# Redesigning a minibinder against serine acetyltransferase

The target is bacterial serine acetyltransferase.

Target sequence: MIFLGCDIGLALPKSIFLPHPFGIVIHGNSKIGNDVVIGHQVTLGGRDLSADAPIIEDGAYLGAGAKILGGVRIGRGATVGANAVVTKDVPAGKTVVGANRLLDGKSFYALD

Starting binder: SDERDAENAQRFFALLEKSPSAAIQELREMIREGENPDLIKILMDVAIARGFPEFIEFKKENQ

Folding the sequences together gives this model.
Amino acid sequence: MIFLGCDIGLALPKSIFLPHPFGIVIHGNSKIGNDVVIGHQVTLGGRDLSADAPIIEDGAYLGAGAKILGGVRIGRGATVGANAVVTKDVPAGKTVVGANRLLDGKSFYALD
Amino acid sequence: SDERDAENAQRFFALLEKSPSAAIQELREMIREGENPDLIKILMDVAIARGFPEFIEFKKENQ
């Protein structure tokens, strides 16, 4: 028996990469931009009938096992690390790991 | 706080990997402690979507 393990509540943009589409849960009110990568076991979670669901902007990378919960925005080109749990917005180009742990790195602002 | 929510969710998902009853017990504790009710509802609905029907009855009991 083939187990899909995915519950995807919306039509995905054609430019989304799902390299291993197993165990993925996407709330139907989620917004997903173009060129987003969604690893296996990723959760975009929201309350059943709530309009509050994750917004994933263009070019974001969602690492395997990431849980993005509630009406949070993952900014353009942001990276959500594997198994990260995110309950607040992630700025464009930034990386979040662990539990809402925004990495303080040399992103595009390093020329300052 | 957002950090507490993320830590609670992290613990919930780790327990869910072990057993649905362990994860349900974590939700009971979160309810008893007065943790964020919106998060608790999200976690129940995610577990149902992941194919753990035990959470359907739990959700009815805790509406």
């Amino acid at each position: 028996m083939i187990f899909l393990g995915c519950d995807i509540g919306l039509a995905l943009p054609k430019s989304i990469f799902l390299p291993h589409p197993f165990g993925i849960v996407i709330h139907g009110n989620s917004k997903i931009g173009n060129d987003v990568v969604i690893g296996h076991q990723v959760t975009l979670g929201g309350r059943d009938l709530s309009a509050d669901a994750p917004i994933i902007e263009d070019g974001a990378y969602l690492g395997a096992g990431a849980k993005i919960l509630g009406g949070v925005r993952i900014g353009r080109g942001a990276t959500v690390g594997a198994n990260a749990v995110v309950t607040k917005d992630v700025p464009a180009g930034k990386t979040v790991v662990g539990a809402n742990r925004l990495l303080d790195g040399k992103s595009f602002y390093a020329l300052d | 706080s957002d950090e507490r929510d993320a830590e609670n969710a992290q613990r919930f998902f780790a327990l869910l990997e072990k057993s649905p009853s362990a994860a349900i017990q974590e939700l009971r504790e979160m309810i008893r402690e007065g943790e964020n009710p919106d998060l608790i509802k999200i976690l129940m609905d995610v577990a149902i979507a992941r194919g753990f029907p035990e959470f359907i009855e739990f959700k009815k009991e805790n509406q």

All structures and binding changes here are computational predictions, not experimental observations.

## D2S, Q10F and F13D

The binder's Asp2, in the opening loop, makes backbone hydrogen bonds to target Thr87 and Asn100. On binder helix 1, Gln10 rests against target Val85, and Phe13 against target Lys67 and Leu69. Do D2S, Q10F and F13D tighten or loosen the modelled complex?

They loosen it greatly, leaving no reliable placement for the binder. Putting a charge where a phenyl ring meets nonpolar atoms is a plausible cause, though any of the three could contribute.

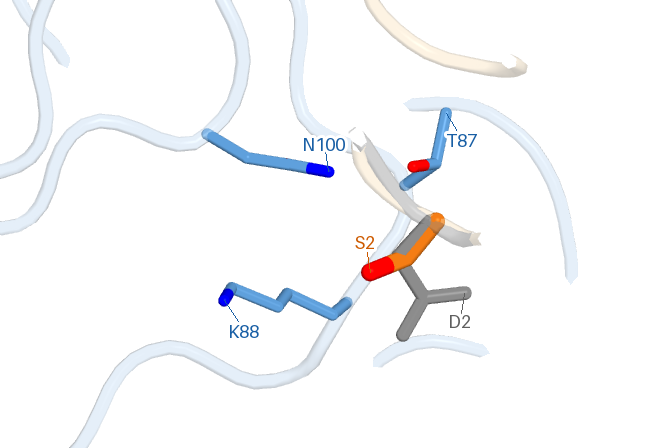
D2S overlaid on the earlier pose, with the old side chain gray, the new one orange, and target Thr87, Lys88 and Asn100 blue. Dashes in these pictures mark polar contacts in a single prediction; a bond that most other predictions lack is treated as absent in the text.

## F13L, K41E and L43W

F13L shrinks the side chain facing target Lys67 and Leu69. On binder helix 3, K41E reverses a positive charge beside target Arg47, and L43W enlarges a residue that grazes target Leu69. Is the combination harmful or helpful?

Very harmful, the prediction says, and no dependable pose emerges. Glutamate should complement arginine, so the lost phenyl ring or the bulky tryptophan may outweigh any electrostatic benefit.

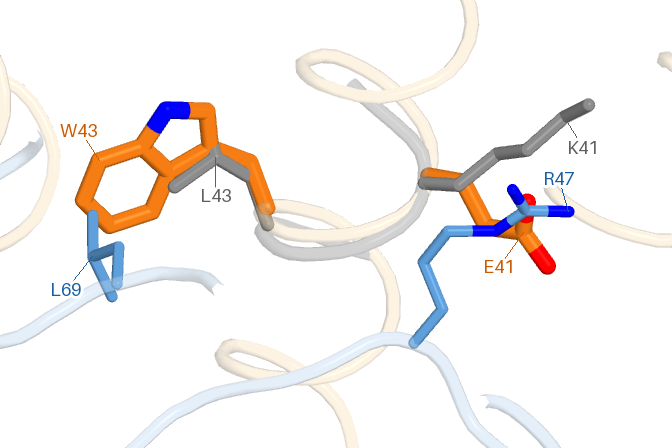
K41E and L43W overlaid on the earlier pose, near target Arg47 and Leu69.

## D2N, E7M and D45H

The binder's Asp2 bonds to target Thr87 and Asn100, its Glu7 brushes target Ala99, and its Asp45 hydrogen-bonds to the backbone of target Asp48. Would dropping the design with D2N, E7M and D45H mean missing a better binder?

No, predicted binding declines sharply, and the binder's position becomes uncertain. Histidine may be unable to reproduce Asp45's hydrogen bond, but its effect is not isolated.

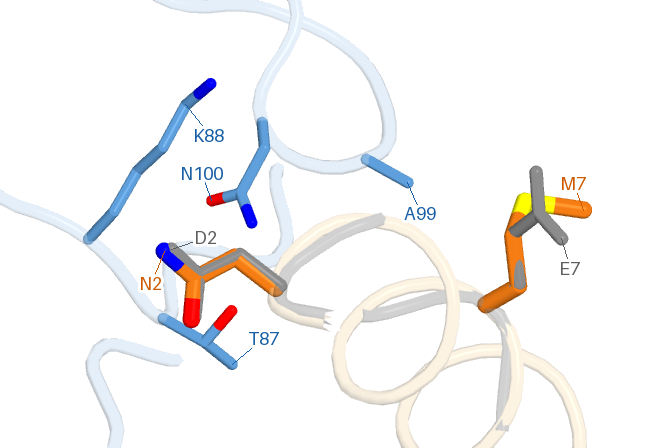
D2N and E7M overlaid on the earlier pose, near target Thr87, Lys88, Ala99 and Asn100.

## P20A, R50Q and F52H

Arg50, on binder helix 3, hydrogen-bonds to target Gly23, Gln41 and Thr43 and leans on Val25. The binder's Pro20 (helix 2) and Phe52 (a loop) have no lasting target contacts. In the model, do P20A, R50Q and F52H tighten or loosen the complex?

They tighten it, and all three enter the working design. Gln50 keeps only the bond to target Thr43, Ala20 and His52 stay off the interface, and binder Ile42 loses contact with target Gly45. These contacts do not explain the gain, though a neutral residue may sit more comfortably near target Lys67.

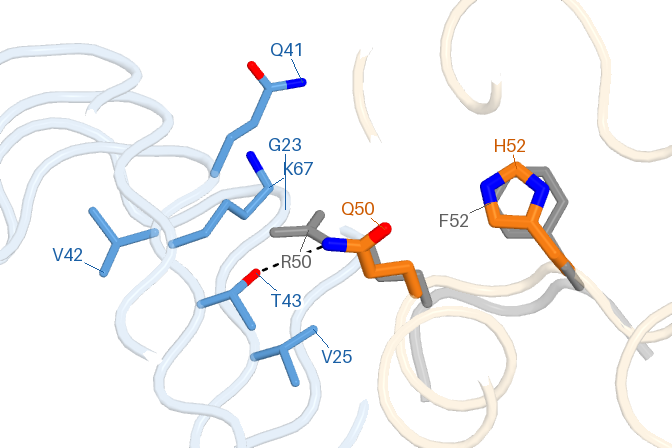
R50Q and F52H, with target Gly23, Val25, Gln41, Thr43 and Lys67.

## A49L

Ala49, on binder helix 3, sets its methyl group against target Val25. Does the larger hydrophobic side chain of A49L harm or help?

It harms predicted binding badly. Leu49 still meets Val25, and binder Lys59 even gains a salt bridge to target Asp48. Leucine alone is responsible, probably because the helix lies too close to the target here to accommodate it comfortably.

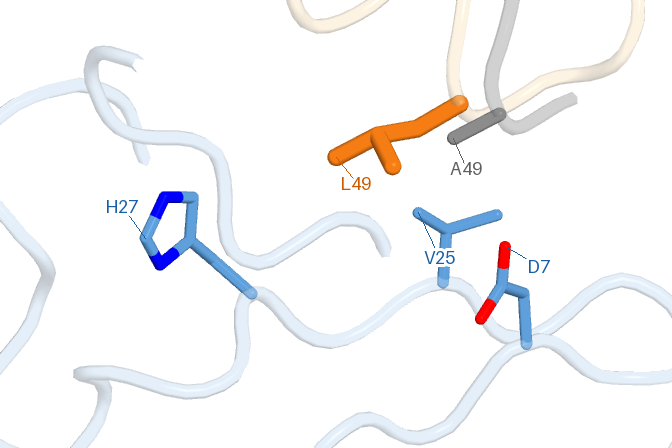
A49L beside target Asp7, Val25 and His27.

## E3N, E7I and A9V

The binder's loop residue Glu3 forms a salt bridge with target Lys88. On helix 1, its Glu7 skims target Ala99, and its Ala9 skims target Leu69 and Val85. Would passing over E3N, E7I and A9V cost us a better binder?

No, expected binding is much weaker, with no trustworthy pose. The lost charge pair could matter, as could the two beta-branched residues, which tend to destabilize helices.

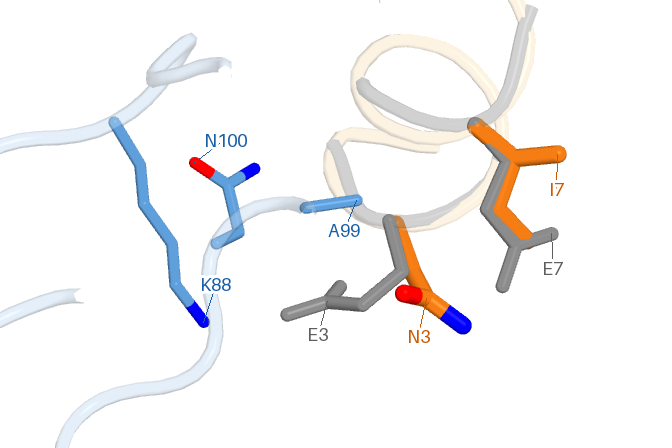
E3N and E7I overlaid on the earlier pose, near target Lys88, Ala99 and Asn100.

## A23G, E33N and P37E

The binder's Ala23 and Glu33 lie on helix 2 and its Pro37 on helix 3, none in sustained contact with the target. Do A23G, E33N and P37E make the computed complex tighter or looser?

Tighter, and they join the working design. The new residues do not engage the target either, so contacts offer no explanation. An effect on the binder's own fold is possible.

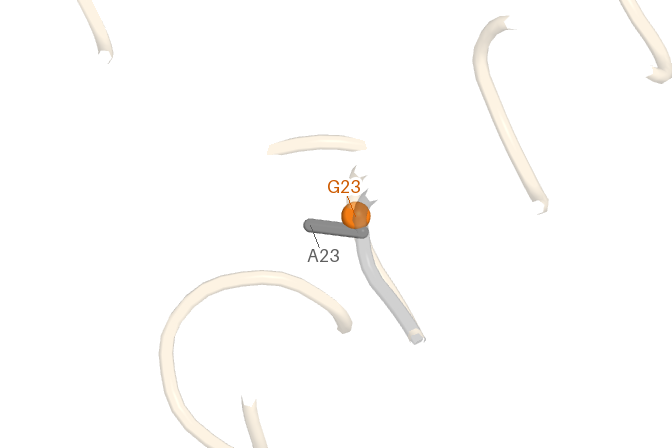
A23G, with no target residue close enough to draw.

## E7Y and Q50E

The binder's Glu7 lies at the edge of target Ala99, while its Gln50 hydrogen-bonds to target Thr43. Are E7Y and Q50E harmful or helpful?

Strongly harmful, by prediction. Yet Tyr7 still brushes Ala99, and Glu50 keeps the hydrogen bond while adding a salt bridge to target Lys67. Stripping water from the new charge may cost more than the bridge returns, or the tyrosine may be at fault.

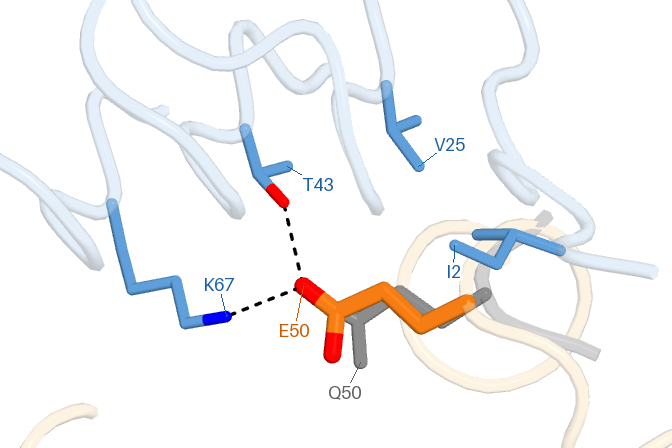
Q50E among target Ile2, Val25, Thr43 and Lys67.

## K41F

Lys41, on binder helix 3, lies against target Arg47, bringing two positive charges together. Would leaving out K41F mean missing a better binder?

Yes, it is predicted to bind better, and the working design keeps it. Phe41 maintains the contact with Arg47. The likely benefit is relief from repulsion, along with an aromatic face that can attract arginine's flat, charged end.

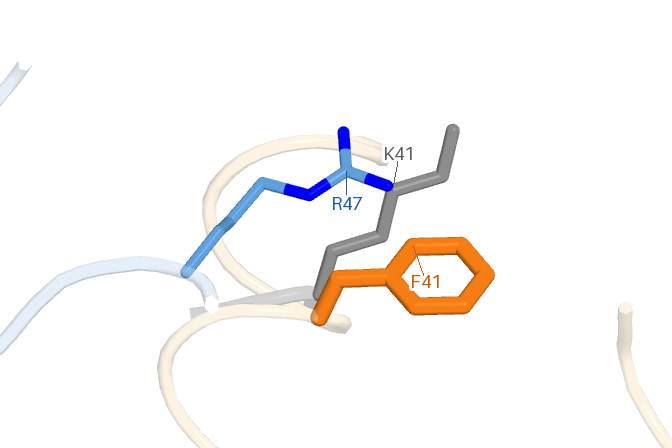
K41F beside target Arg47.

## A6Q and F41I

Ala6, on binder helix 1, nestles against target Ala99 and Asn100, and binder Phe41 covers target Arg47. Do A6Q and F41I tighten or loosen the modelled complex?

They loosen it considerably. Both positions keep their partners and Gln6 adds a hydrogen bond to the backbone of target Val85, but binder Asp2 lets go of target Thr87, Lys88 and Asn100. Glutamine may crowd a tight site, while isoleucine offers arginine no aromatic face.

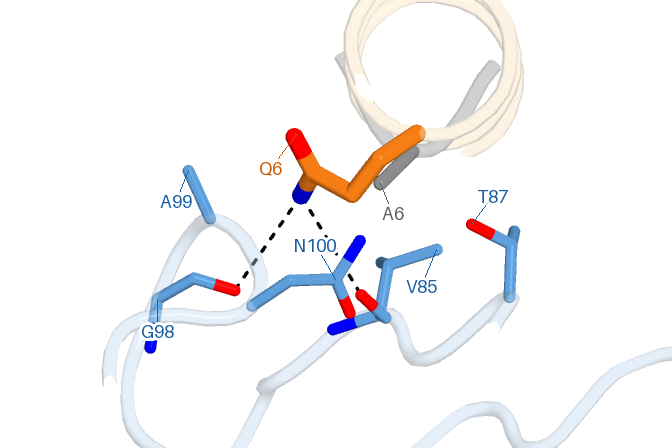
A6Q among target Val85, Thr87, Ala99 and Asn100.

## A6V and Q50K

A6V puts a branched side chain where alanine meets target Ala99 and Asn100. Q50K puts a positive charge where glutamine bonds to target Thr43. Does the pair harm or help?

It does substantial harm in the model. Lys50 retains the hydrogen bond, while Val6 trades target Asn100 for Val85 and Thr87. Binder Asp2 loses its backbone bonds and replaces Glu3 as the salt-bridge partner of target Lys88. Bulk at position 6 and a positive charge near target Lys67 are both suspects.

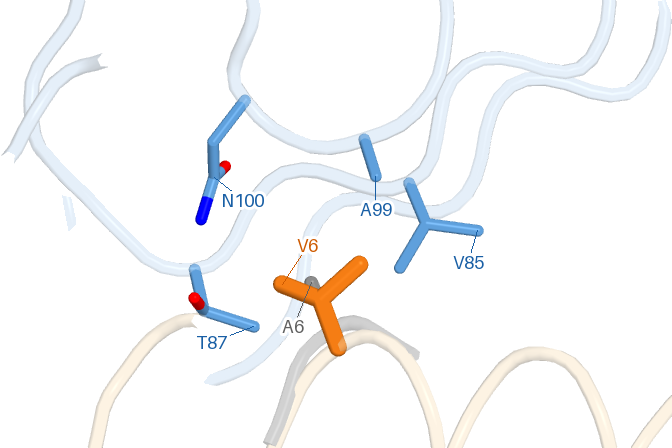
A6V with target Val85, Thr87, Ala99 and Asn100.

## A9L, Q10H and F41R

The binder's Ala9 lightly contacts target Leu69 and Val85, its Gln10 rests on Val85, and its Phe41 on target Arg47. If we discard A9L, Q10H and F41R, do we lose a better binder?

No, computed binding falls steeply, and the binder cannot be placed with confidence. Arginine presumably restores the repulsion with Arg47, and the helix 1 mutations may crowd Val85.

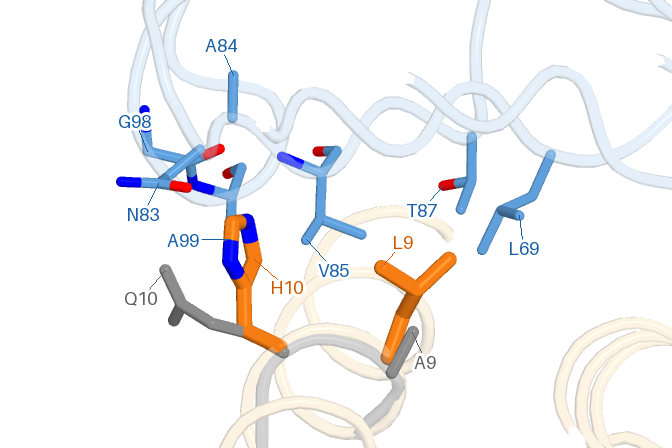
Q10H and A9L overlaid on the earlier pose, near target Leu69, Val85 and Ala99.

## A6E and E7R

The binder's Ala6 fits against target Ala99 and Asn100, while its Glu7 only just reaches Ala99. Is the predicted complex tighter or looser with A6E and E7R?

Much looser. Glu6 shifts to target Thr87 and Lys88, and Arg7 finds no steady partner. The binder also loses Asp2's backbone bonds and Glu3's salt bridge. Every larger residue tried at position 6 accompanies a large loss, suggesting limited room, although none is tested alone.

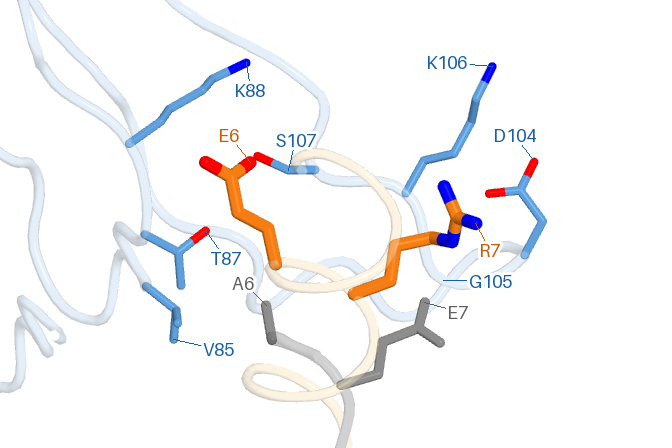
A6E and E7R with target Val85, Thr87 and Lys88.

## E3L, D38P and I42M

The binder's Glu3 and Asp38 form salt bridges with target Lys88 and Arg47, respectively. Its Ile42, on helix 3, sits against target Gly46, Arg47 and Leu69. Are E3L, D38P and I42M harmful or helpful?

Harmful, according to the model. Met42 keeps isoleucine's partners, but Leu3 and Pro38 make only glancing contacts, and binder Val46 comes away from target Thr43. Losing the salt bridges is a reasonable explanation.

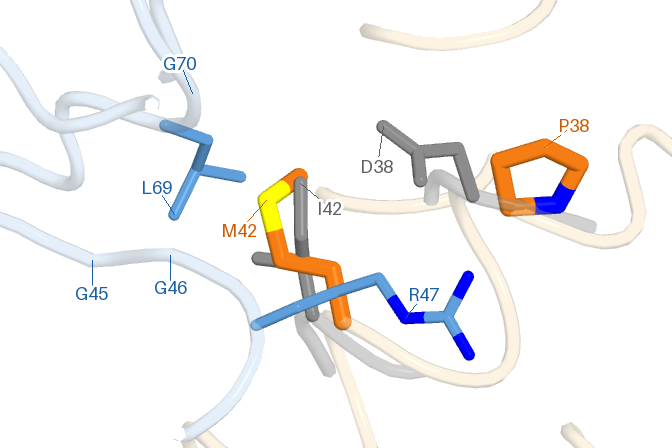
I42M and D38P near target Gly46, Arg47 and Leu69.

## E7L

Glu7, on binder helix 1, has only marginal contact with target Ala99. Would skipping the hydrophobic replacement E7L mean missing a better binder?

No, predicted binding is about the same, so the working design keeps glutamate. Leu7 does settle against Ala99, but this peripheral contact seems to add little.

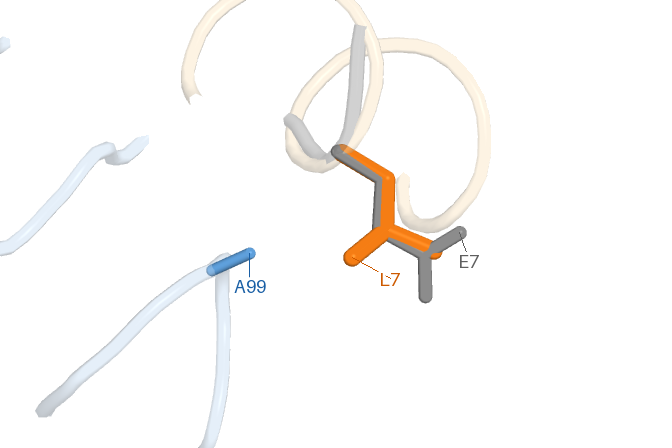
E7L beside target Ala99.

## D38E, L39R and F41A

On binder helix 3, Asp38 and Phe41 both engage target Arg47, while Leu39 grazes target Leu69. Do D38E, L39R and F41A tighten or loosen the computed complex?

They loosen it severely, and no reliable arrangement remains. Alanine removes the aromatic face, glutamate lengthens the acidic side chain, and arginine brings charge toward a nonpolar residue. Any of these could contribute.

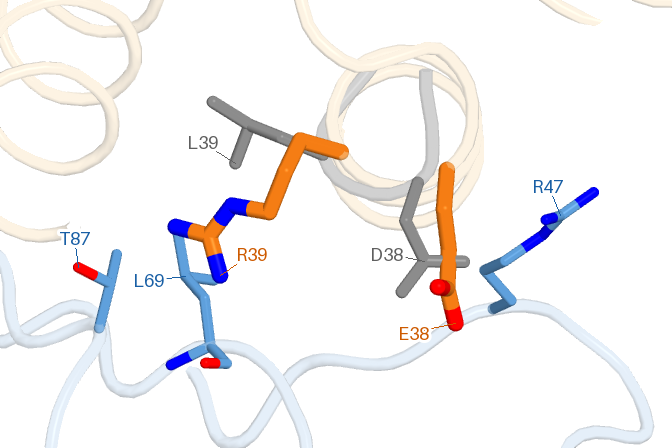
D38E and L39R overlaid on the earlier pose, near target Arg47, Leu69 and Thr87.

## D2N and L15A

The binder's Asp2 touches target Lys88 and makes backbone bonds to Thr87 and Asn100. Its Leu15, on helix 1, has no regular target partner. Do D2N and L15A harm or help?

They help predicted binding, and both enter the working design. Neither new residue holds onto the target, but binder Asp5 regains contact with target Thr87. The contacts do not readily explain the gain, though they suggest Asp2's bonds are dispensable. The result also shifts suspicion in the earlier D2N design toward its other mutations.

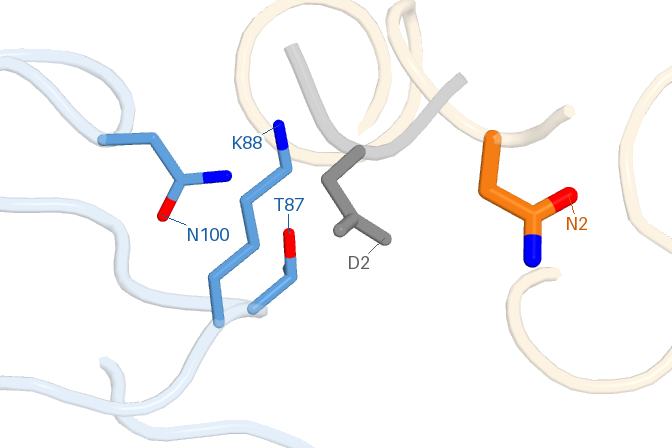
D2N with target Thr87, Lys88 and Asn100.

## F13Q

In the working design, Phe13 on helix 1 lies against target Lys67. Would setting aside F13Q cost us a better binder?

No, expected binding drops sharply, and the model finds no convincing pose. This single mutation isolates the importance of Phe13. Its ring probably gives lysine's long side chain a broad nonpolar surface that glutamine cannot supply.

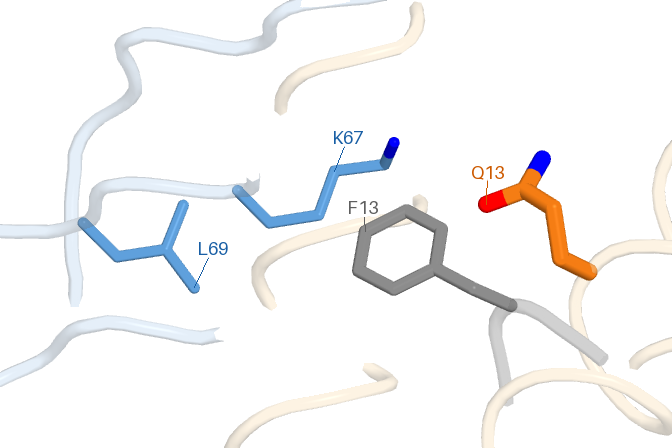
F13Q overlaid on the earlier pose, near target Lys67 and Leu69.

## E7V, L39F and Q50F

The binder's Glu7 and Leu39 skim target Ala99 and Leu69, respectively, and its Gln50 bonds to target Thr43. Do the hydrophobic replacements E7V, L39F and Q50F tighten or loosen the modelled complex?

They loosen it. Val7 remains marginal, Phe39 meets target Leu69 and Thr87, and Phe50 meets target Val25 and Thr43 without a hydrogen bond. Binder Phe13 regains Leu69, but Asp5 loses Thr87 and Ala6 loses target Asn100. The added nonpolar contact may not repay these losses.

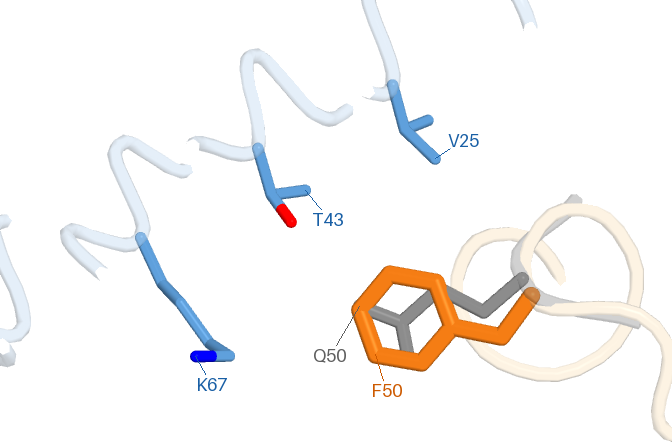
Q50F among target Val25, Thr43 and Lys67.

## The resulting design and what the target wants

The best design overall carries D2N, L15A, P20A, A23G, E33N, P37E, K41F, R50Q and F52H. It is predicted to bind far better than the starting binder, with a confidently modelled interface.

Final sequence: SNERDAENAQRFFAALEKSASAGIQELREMIRNGENEDLIFILMDVAIAQGHPEFIEFKKENQ

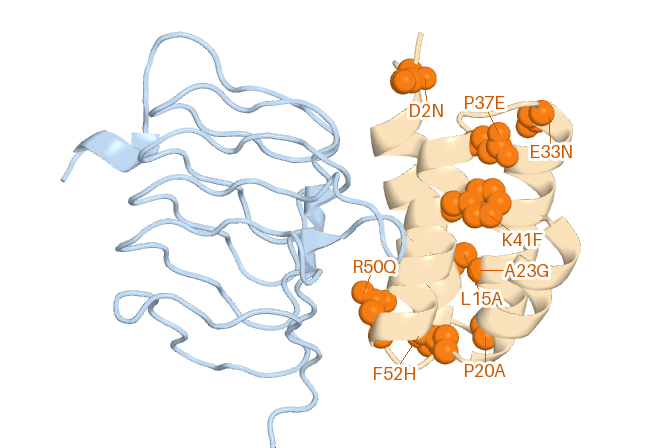
The whole final complex, with the target pale blue, the binder pale orange and the mutated side chains as orange spheres.

The predictions favor an interface carried by binder helices 1 and 3. Single mutations give the firmest lessons: phenylalanine at position 13 against target Lys67, phenylalanine at 41 against target Arg47, and a small alanine at 49 against target Val25.

Combined mutations suggest, less certainly, a small residue at position 6 beside target Ala99 and Asn100, and neutral glutamine at 50 to bond with target Thr43. They also support aspartates at 38 and 45, for target Arg47 and the backbone of Asp48. The binder's Asp5, Gln10, Ile42 and Val46 complete the interface against target Thr87, Val85, Leu69 and Thr43, respectively.

The predictions disfavor bulk at positions 6 and 49, positive charge at 41, either charge at 50, and loss of the ring at 13. They also warn against judging a mutation by its new contacts, since an extra salt bridge or hydrogen bond can accompany much weaker predicted binding.